Engineer: The target is the Peptidase M15A C-terminal domain-containing protein from Bacteroidales.

Target sequence: MKHFTIDEFTRSATARALHIDNTPPTRALVALELLAARVLDPLREWWGRPLRITSGYRSEALNRAVGGVASSQHLRGEAADLTAGSRADNARLFRYVAEELPFDQLIAEQTDACGPAWLHVSYRAGRLRRQVMER

Starting minibinder: QNFFEKIKEKLIKLANKLIEKLEKEEKNYKKENGKPYSYKIQRKALKLIKKILEAADIVDELYKKYKKYQ

Structure prediction before any mutation:
């Protein structure tokens, strides 16, 4: 993990406010390391500017508190939500991930004519569906 | 199932076995000592497991590219 820290994937204002322990277990730590090494570090290197992780690993309690689905890959440390800070830049990130990087799932979140508000990207060793969605 | 897919599956199975072993050791250490396993040792084990899983997926990607030219 070259451009990110585990803290960036685990910190949550909701977890702090509700006193939820969001410490990832070992399997989720392995998954986060993979996601960073295979997807987010290459993306950050290409982009050349900071990327903000807005959500990474979610414990079951945190996932419920933020309204996440029970099947969320965030529960396994396999997913991250990120932004470059603008819809236009997020659209450029989306295109680069879709074309150049490995992934299991890539979602353009809350997309309008200017682009997505943020991206959801996931990586699962041994199961890379390359599923692309827009919501 | 081709030879490269079998190698990928074996690497993933090895990584999962190592994760399970590490989790068991962490659980036993916590039970015996009342505190979590050393972060430094855990981090080294995680890096090894990560490299095994990377190799599995990289080999699979290269094989798929090779087949594309046949």
């Amino acid at each position: 993990m070259k451009h990110f820290t585990i803290d960036e994937f685990t910190r949550s204002a909701t977890a702090r406010a509700l006193h939820i322990d969001n410490t990832p277990p070992t399997r989720a730590l392995v998954a986060l390391e993979l996601l960073a090494a295979r997807v987010l570090d290459p993306l950050r290197e290409w982009w050349g500017r900071p990327l903000r992780i807005t959500s990474g690993y979610r414990s079951e309690a945190l996932n419920r508190a933020v309204g996440g689905v029970a099947s969320s890959q965030h529960l396994r440390g396999e997913a991250a939500d990120l932004t470059a800070g603008s819809r236009a830049d997020n659209a450029r990130l989306f295109r680069y991930v879709a074309e150049e990087l490995p992934f299991d799932q890539l979602i353009a979140e809350q997309t309008d004519a200017c682009g997505p508000a943020w991206l959801h990207v996931s990586y699962r060793a041994g199961r890379l569906r390359r599923q692309v969605m827009e919501r | 199932q081709n030879f490269f897919e079998k190698i990928k599956e074996k690497l993933i199975k090895l990584a999962n076995k190592l994760i399970e072993k590490l989790e068991k050791e962490e659980k036993n250490y916590k039970k015996e000592n009342g505190k979590p396993y050393s972060y430094k040792i855990q981090r080294k084990a995680l890096k090894l497991i990560k490299k095994i899983l990377e190799a599995a997926d990289i080999v699979d990607e290269l094989y798929k590219k090779y087949k594309k030219y046949q």

All structures and binding outcomes here come from computational prediction, not measurement.

How does mutating the binder's Glu23 to Asn and Glu61 to Trp affect recognition of the target?

Analyst: Predicted recognition suffers badly. In the starting binder, Glu23 on helix 1 rests against target Thr26, and Glu61 on helix 2 forms a salt bridge with target Arg38. Losing that charge pair may matter, but the variant cannot be placed reliably, so its contacts are unknown.

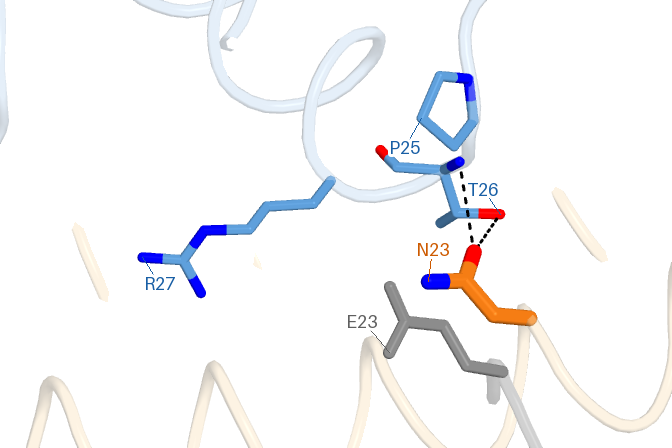
Glu23 to Asn near target Pro25, Thr26 and Arg27, with the old side chain gray, the new one orange and target residues blue. Dashes in these pictures mark polar contacts in a single prediction; the text follows the consensus of the predictions, so the two can differ.

Engineer: Were the starting binder to carry Glu23 to Trp and Glu26 to His, how would it fare?

Analyst: Likely far worse. Both glutamates meet target Thr26, with binder Glu26 supplying a hydrogen bond. Bulky rings may fit poorly there, though no dependable pose emerges to confirm it.

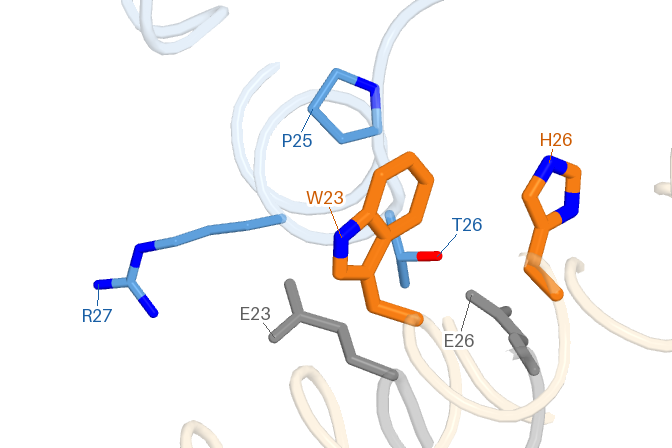
Glu23 to Trp and Glu26 to His beside target Pro25, Thr26 and Arg27.

Engineer: Do Ile19 to Trp, Asp57 to Ile and Ile58 to Ser leave the target bound more firmly?

Analyst: No, much less firmly in the prediction. Binder Ile19 originally packs against target Arg27 and Val30, while binder Asp57 hydrogen-bonds to target Tyr123 and the Gly126 backbone. Binder Ile58 only grazes target Arg38. Crowding at 19 or lost hydrogen bonds at 57 could be responsible, but the variant's placement is uncertain.

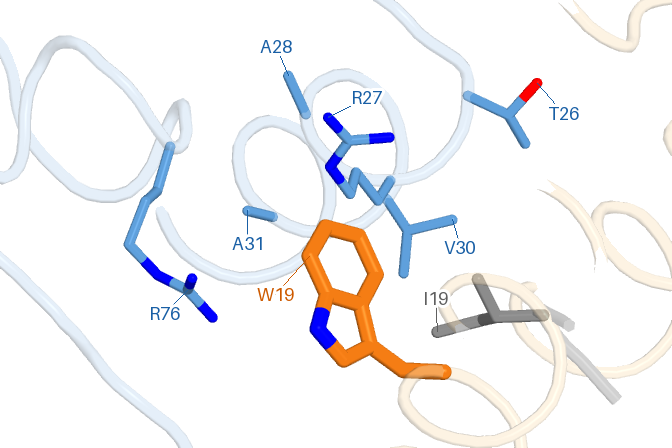
Ile19 to Trp among target residues including Thr26, Arg27 and Val30.

Engineer: What do Asn16 to Asp and Ile19 to His do to recognition?

Analyst: It is predicted to suffer greatly, so the start remains the best design so far. Binder Asn16 hydrogen-bonds to target Arg27, which binder Ile19 also touches. Histidine may be a poor substitute for that hydrophobic packing, but this step gives no trustworthy pose and cannot separate the mutations.

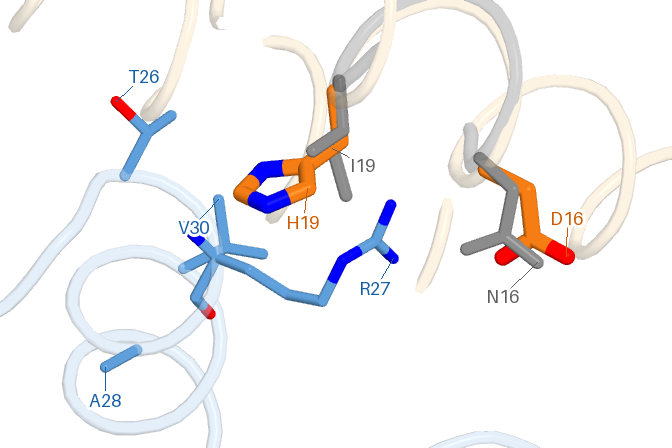
Ile19 to His and Asn16 to Asp, overlaid on the earlier design's pose, near target Arg27 and Val30.

Engineer: How would Asn16 to Asp with Glu26 to Val fare against the start?

Analyst: Likely far better, and both mutations carry forward. Binder Asp16 turns the hydrogen bond with target Arg27 into a salt bridge, a natural match for arginine. Binder Val26 only brushes target Thr26, and the hydrogen bonds to that threonine from binder positions 26 and 42 disappear. Meanwhile, binder Tyr39 gains a hydrogen bond to target Glu33, and binder Lys50 reaches target Ala37. Neither mutation earns sole credit, but His19 now looks the likelier problem in the previous step.

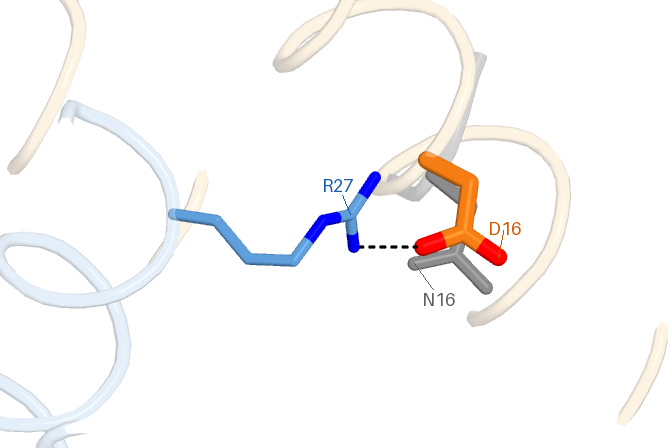
Asn16 to Asp beside target Arg27.

Engineer: Is the target held more firmly if we add Ile12 to Leu, Glu23 to Gln and Asp57 to Trp?

Analyst: No, the modelled hold is much weaker. Binder Leu12 skims the target, and Gln23 still touches target Thr26. Binder Trp57 lies against target Arg38 and Leu128, giving up the hydrogen bonds to Tyr123 and Gly126. Binder Glu61 also loses its salt bridge. The new packing probably cannot repay those polar losses, even with binder Lys8 now bonding to the target's Gly126 backbone.

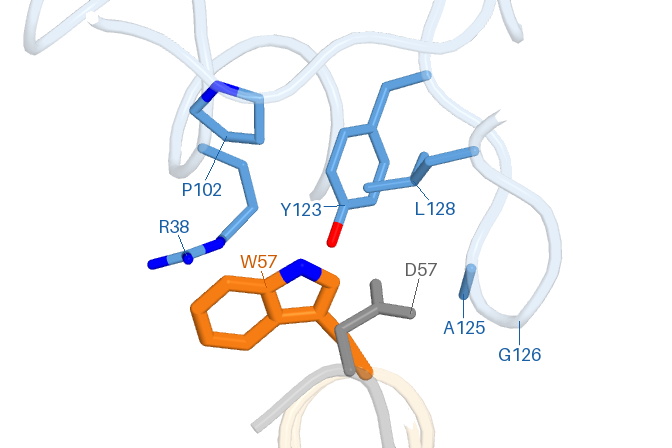
Asp57 to Trp with target Arg38, Tyr123, Gly126 and Leu128.

Engineer: How does recognition respond to Lys8 to His and Glu54 to Leu?

Analyst: It suffers in the prediction. Binder position 8 loses its faint contact with target Gly126. Binder Leu54 keeps touching target Arg38 and adds Leu34. Binder Lys50 gains a salt bridge to target Glu33 but leaves Ala37, and binder Leu53 leaves target Ala125. Removing an acid near target Arg38 may cost more than the added packing returns.

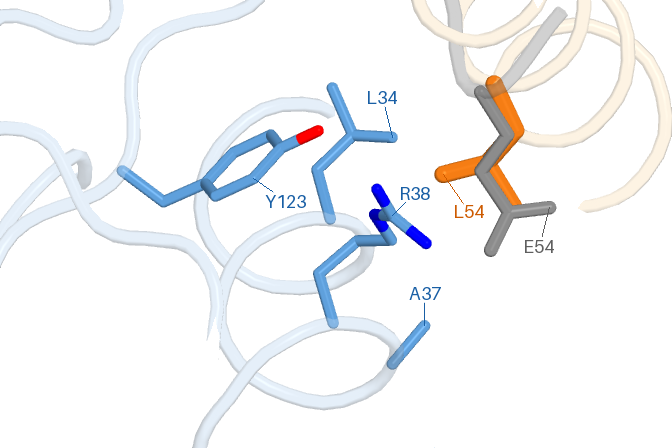
Glu54 to Leu near target Leu34, Ala37, Arg38 and Tyr123.

Engineer: With Leu53 to Met and Glu61 to Leu, how would the binder compare with the best design so far?

Analyst: Likely far worse. Binder Met53 retains target Leu34 and Ala125 and adds Val30, but binder Leu61 loses the salt bridge to target Arg38. At target Glu33, a salt bridge from binder Arg43 replaces the hydrogen bond from Tyr39, and binder Gln42 regains target Thr26. The missing charge at 61 is a plausible cause, though not an isolated one.

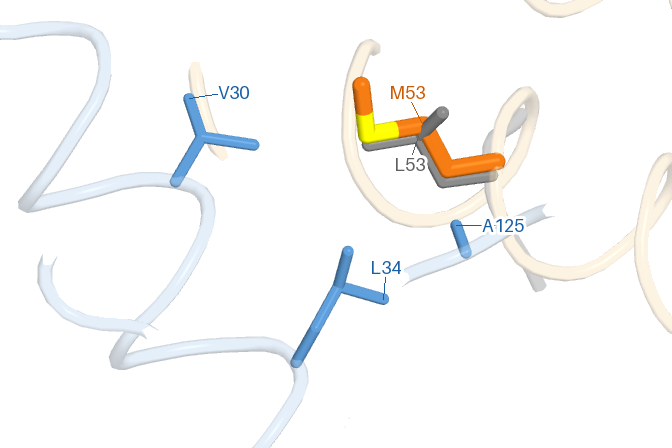
Leu53 to Met with target Val30, Leu34 and Ala125.

Engineer: Do Leu46 to Ile and Lys47 to Leu give a firmer hold?

Analyst: Yes, a firmer one is predicted, making this the best design so far. On helix 2, Ile46 keeps target Leu29 and Val30 and adds Glu33. Binder Leu47 also meets that glutamate, where lysine had no lasting contact. Even a charged residue has a hydrocarbon stem, and covering it may extend the hydrophobic patch.

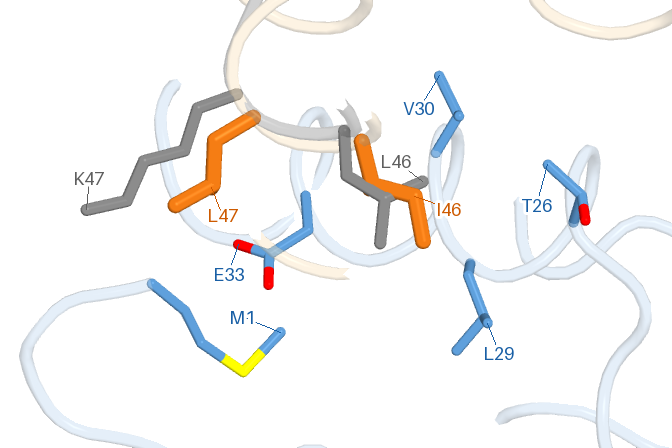
Leu46 to Ile and Lys47 to Leu near target Leu29, Val30 and Glu33.

Engineer: What is the effect on recognition of adding Lys50 to Met and Asp57 to Leu?

Analyst: Computed recognition drops sharply. Binder Met50 touches target Glu33, Leu34 and Ala37, just as lysine did. Binder Leu57, however, loses the hydrogen bonds to target Tyr123 and Gly126 and the packing against Ala125. That points toward position 57, where leucine roughly matches aspartate's shape but its side chain cannot accept hydrogen bonds.

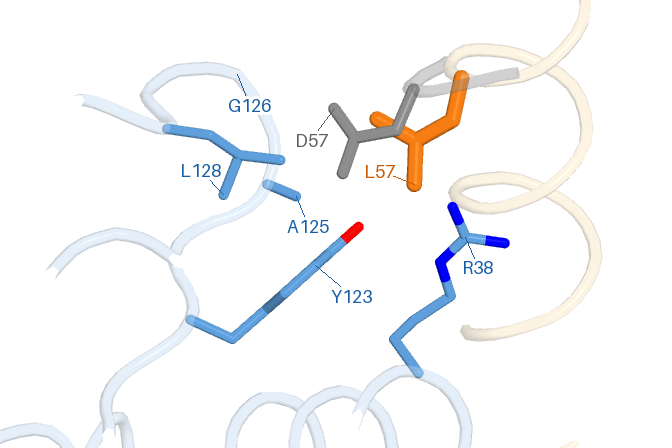
Asp57 to Leu beside target Arg38, Tyr123, Ala125 and Gly126.

Engineer: Were the binder to carry Asp16 to Ile and Ile49 to Phe, how would it do?

Analyst: Likely far worse than the best design so far. Isoleucine at 16 cannot keep the salt bridge to target Arg27, and phenylalanine may be too large where binder Ile49 meets target Val30. Both explanations rest on the old contacts, since the variant finds no convincing position.

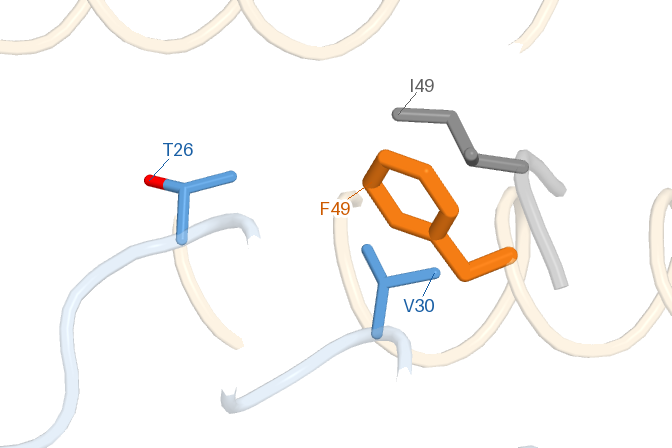
Ile49 to Phe, overlaid on the earlier design's pose, near target Thr26 and Val30.

Engineer: Would Leu53 to Lys and Glu54 to Asn bind the target more firmly?

Analyst: No, less firmly by prediction. Binder Lys53 still touches target Leu34 and Ala125 but brings a positive charge near target Arg27, which probably repels it. Binder Asn54 trades packing against target Leu34 and Arg38 for a hydrogen bond to Arg38. Elsewhere, binder Ile12 settles against target Ala125, while binder Lys50 leaves target Ala37.

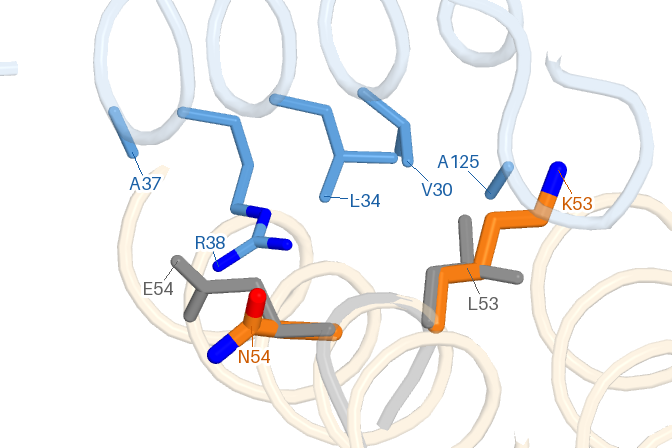
Leu53 to Lys and Glu54 to Asn with target Leu34, Arg38 and Ala125.

Engineer: How do Ile19 to Val and Arg43 to Met affect recognition?

Analyst: Predicted recognition looks essentially the same, and neither is kept. The smaller binder Val19 retains target Arg27 but loses Val30. Binder Met43 packs against target Glu33, which arginine only grazed, and binder Ile46 adds target Thr26. These small gains and losses may cancel.

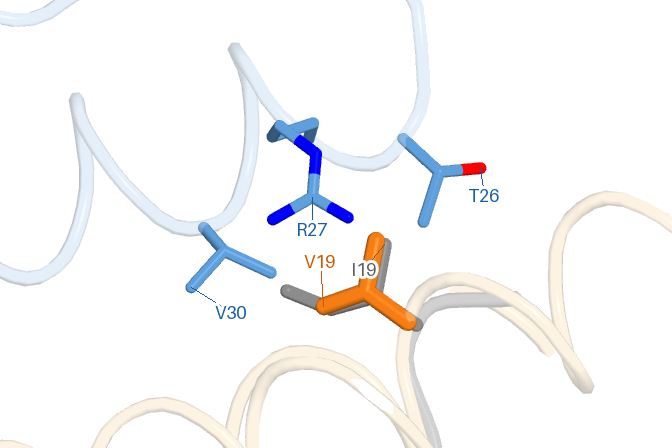
Ile19 to Val near target Thr26, Arg27 and Val30.

Engineer: How would Arg43 to Val and Asp57 to Met fare against the best design so far?

Analyst: Likely worse. Binder Val43 gives up contacts that were already faint. Binder Met57 keeps target Ala125 but loses the hydrogen bonds to that loop, and binder Glu54 leaves target Arg38. Packing again seems a poor replacement for aspartate's polar contacts.

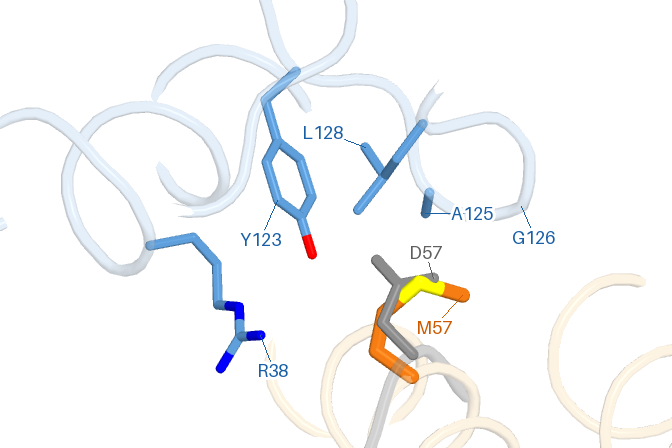
Asp57 to Met with target Arg38, Tyr123, Ala125 and Gly126.

Engineer: Do Asp16 to Gln and Asp57 to Trp tighten the hold on the target?

Analyst: No, it is expected to be far looser. Binder Gln16 loses target Arg27, and binder Trp57 leans on target Arg38 instead of bonding to the loop. Binder Leu47, Lys50 and Glu54 also lose packing against target Glu33, Ala37 and Arg38, respectively. Replacing both acids may unsettle the wider interface.

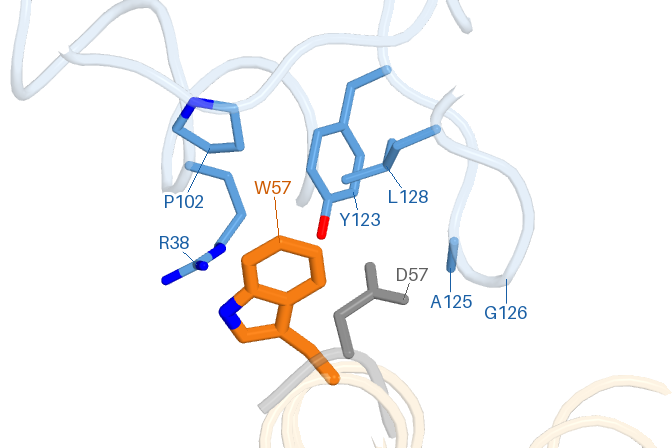
Asp57 to Trp among target Arg38, Tyr123, Ala125 and Gly126.

Engineer: What happens to recognition with Ile12 to Leu, Ile41 to Gln and Lys50 to Val?

Analyst: It improves in the prediction, and all three are kept. Binder Leu12 packs against target Ala125 and Gly126, which isoleucine only brushed. Binder Val50 keeps target Glu33 and Leu34 but not Ala37, while position 41 makes no stable contact before or after. Binder Glu23 gains a salt bridge to target Arg27. That bridge and the closer loop packing may explain the gain, though no mutation is isolated.

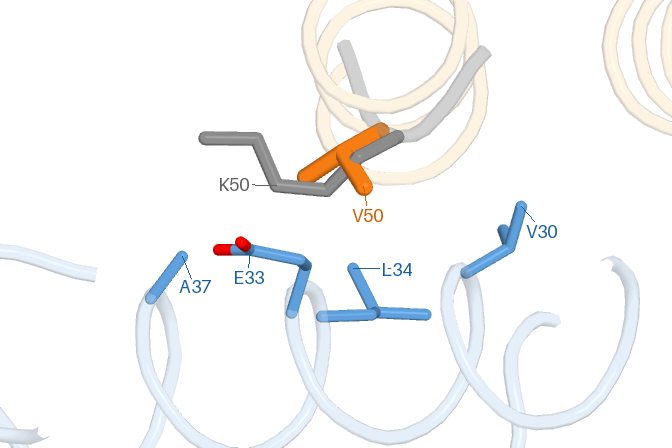
Lys50 to Val near target Val30, Glu33, Leu34 and Ala37.

Engineer: Which design is best overall?

Analyst: This last one, which is predicted to be far better than the start and has a confidently modelled interface. It carries Ile12 to Leu, Asn16 to Asp, Glu26 to Val, Ile41 to Gln, Leu46 to Ile, Lys47 to Leu and Lys50 to Val.

Final sequence: QNFFEKIKEKLLKLADKLIEKLEKEVKNYKKENGKPYSYKQQRKAILLIVKILEAADIVDELYKKYKKYQ

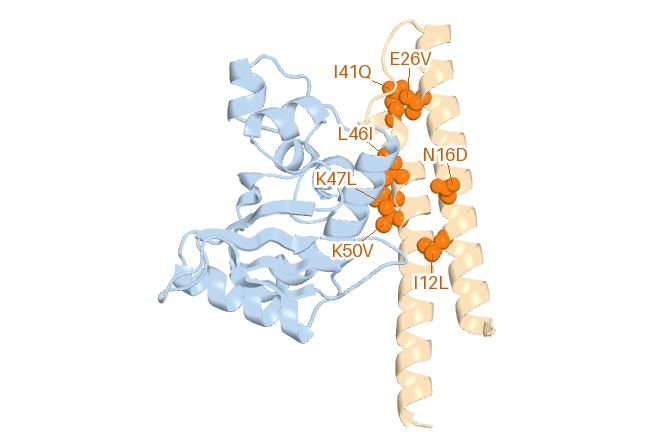
The final complex, with the target pale blue, the binder pale orange and side chains that differ from the start as orange spheres.

Engineer: What does this target want from a binder?

Analyst: The predictions favor an aliphatic center flanked by acids. Binder Ile19, Ile46, Leu47, Ile49, Val50 and Leu53 cover the target helix around Leu29, Val30, Glu33 and Leu34, while binder Leu12 meets the target loop at Ala125 and Gly126.

Around that center, they favor binder Asp16 and Glu23 facing target Arg27, binder Glu54 and Glu61 near target Arg38, and binder Asp57 hydrogen-bonding to target Tyr123 and the Gly126 backbone. Binder Tyr39 and Gln42 add hydrogen bonds to target Glu33 and Thr26, respectively.

They disfavor hydrophobic replacements at binder positions 57 and 61, removing the acid at 16 or 54, a positive charge at 53, and rings at 19, 23 or 49. Because every step combines mutations, these preferences are inferences, with keeping Asp57 the most consistently supported.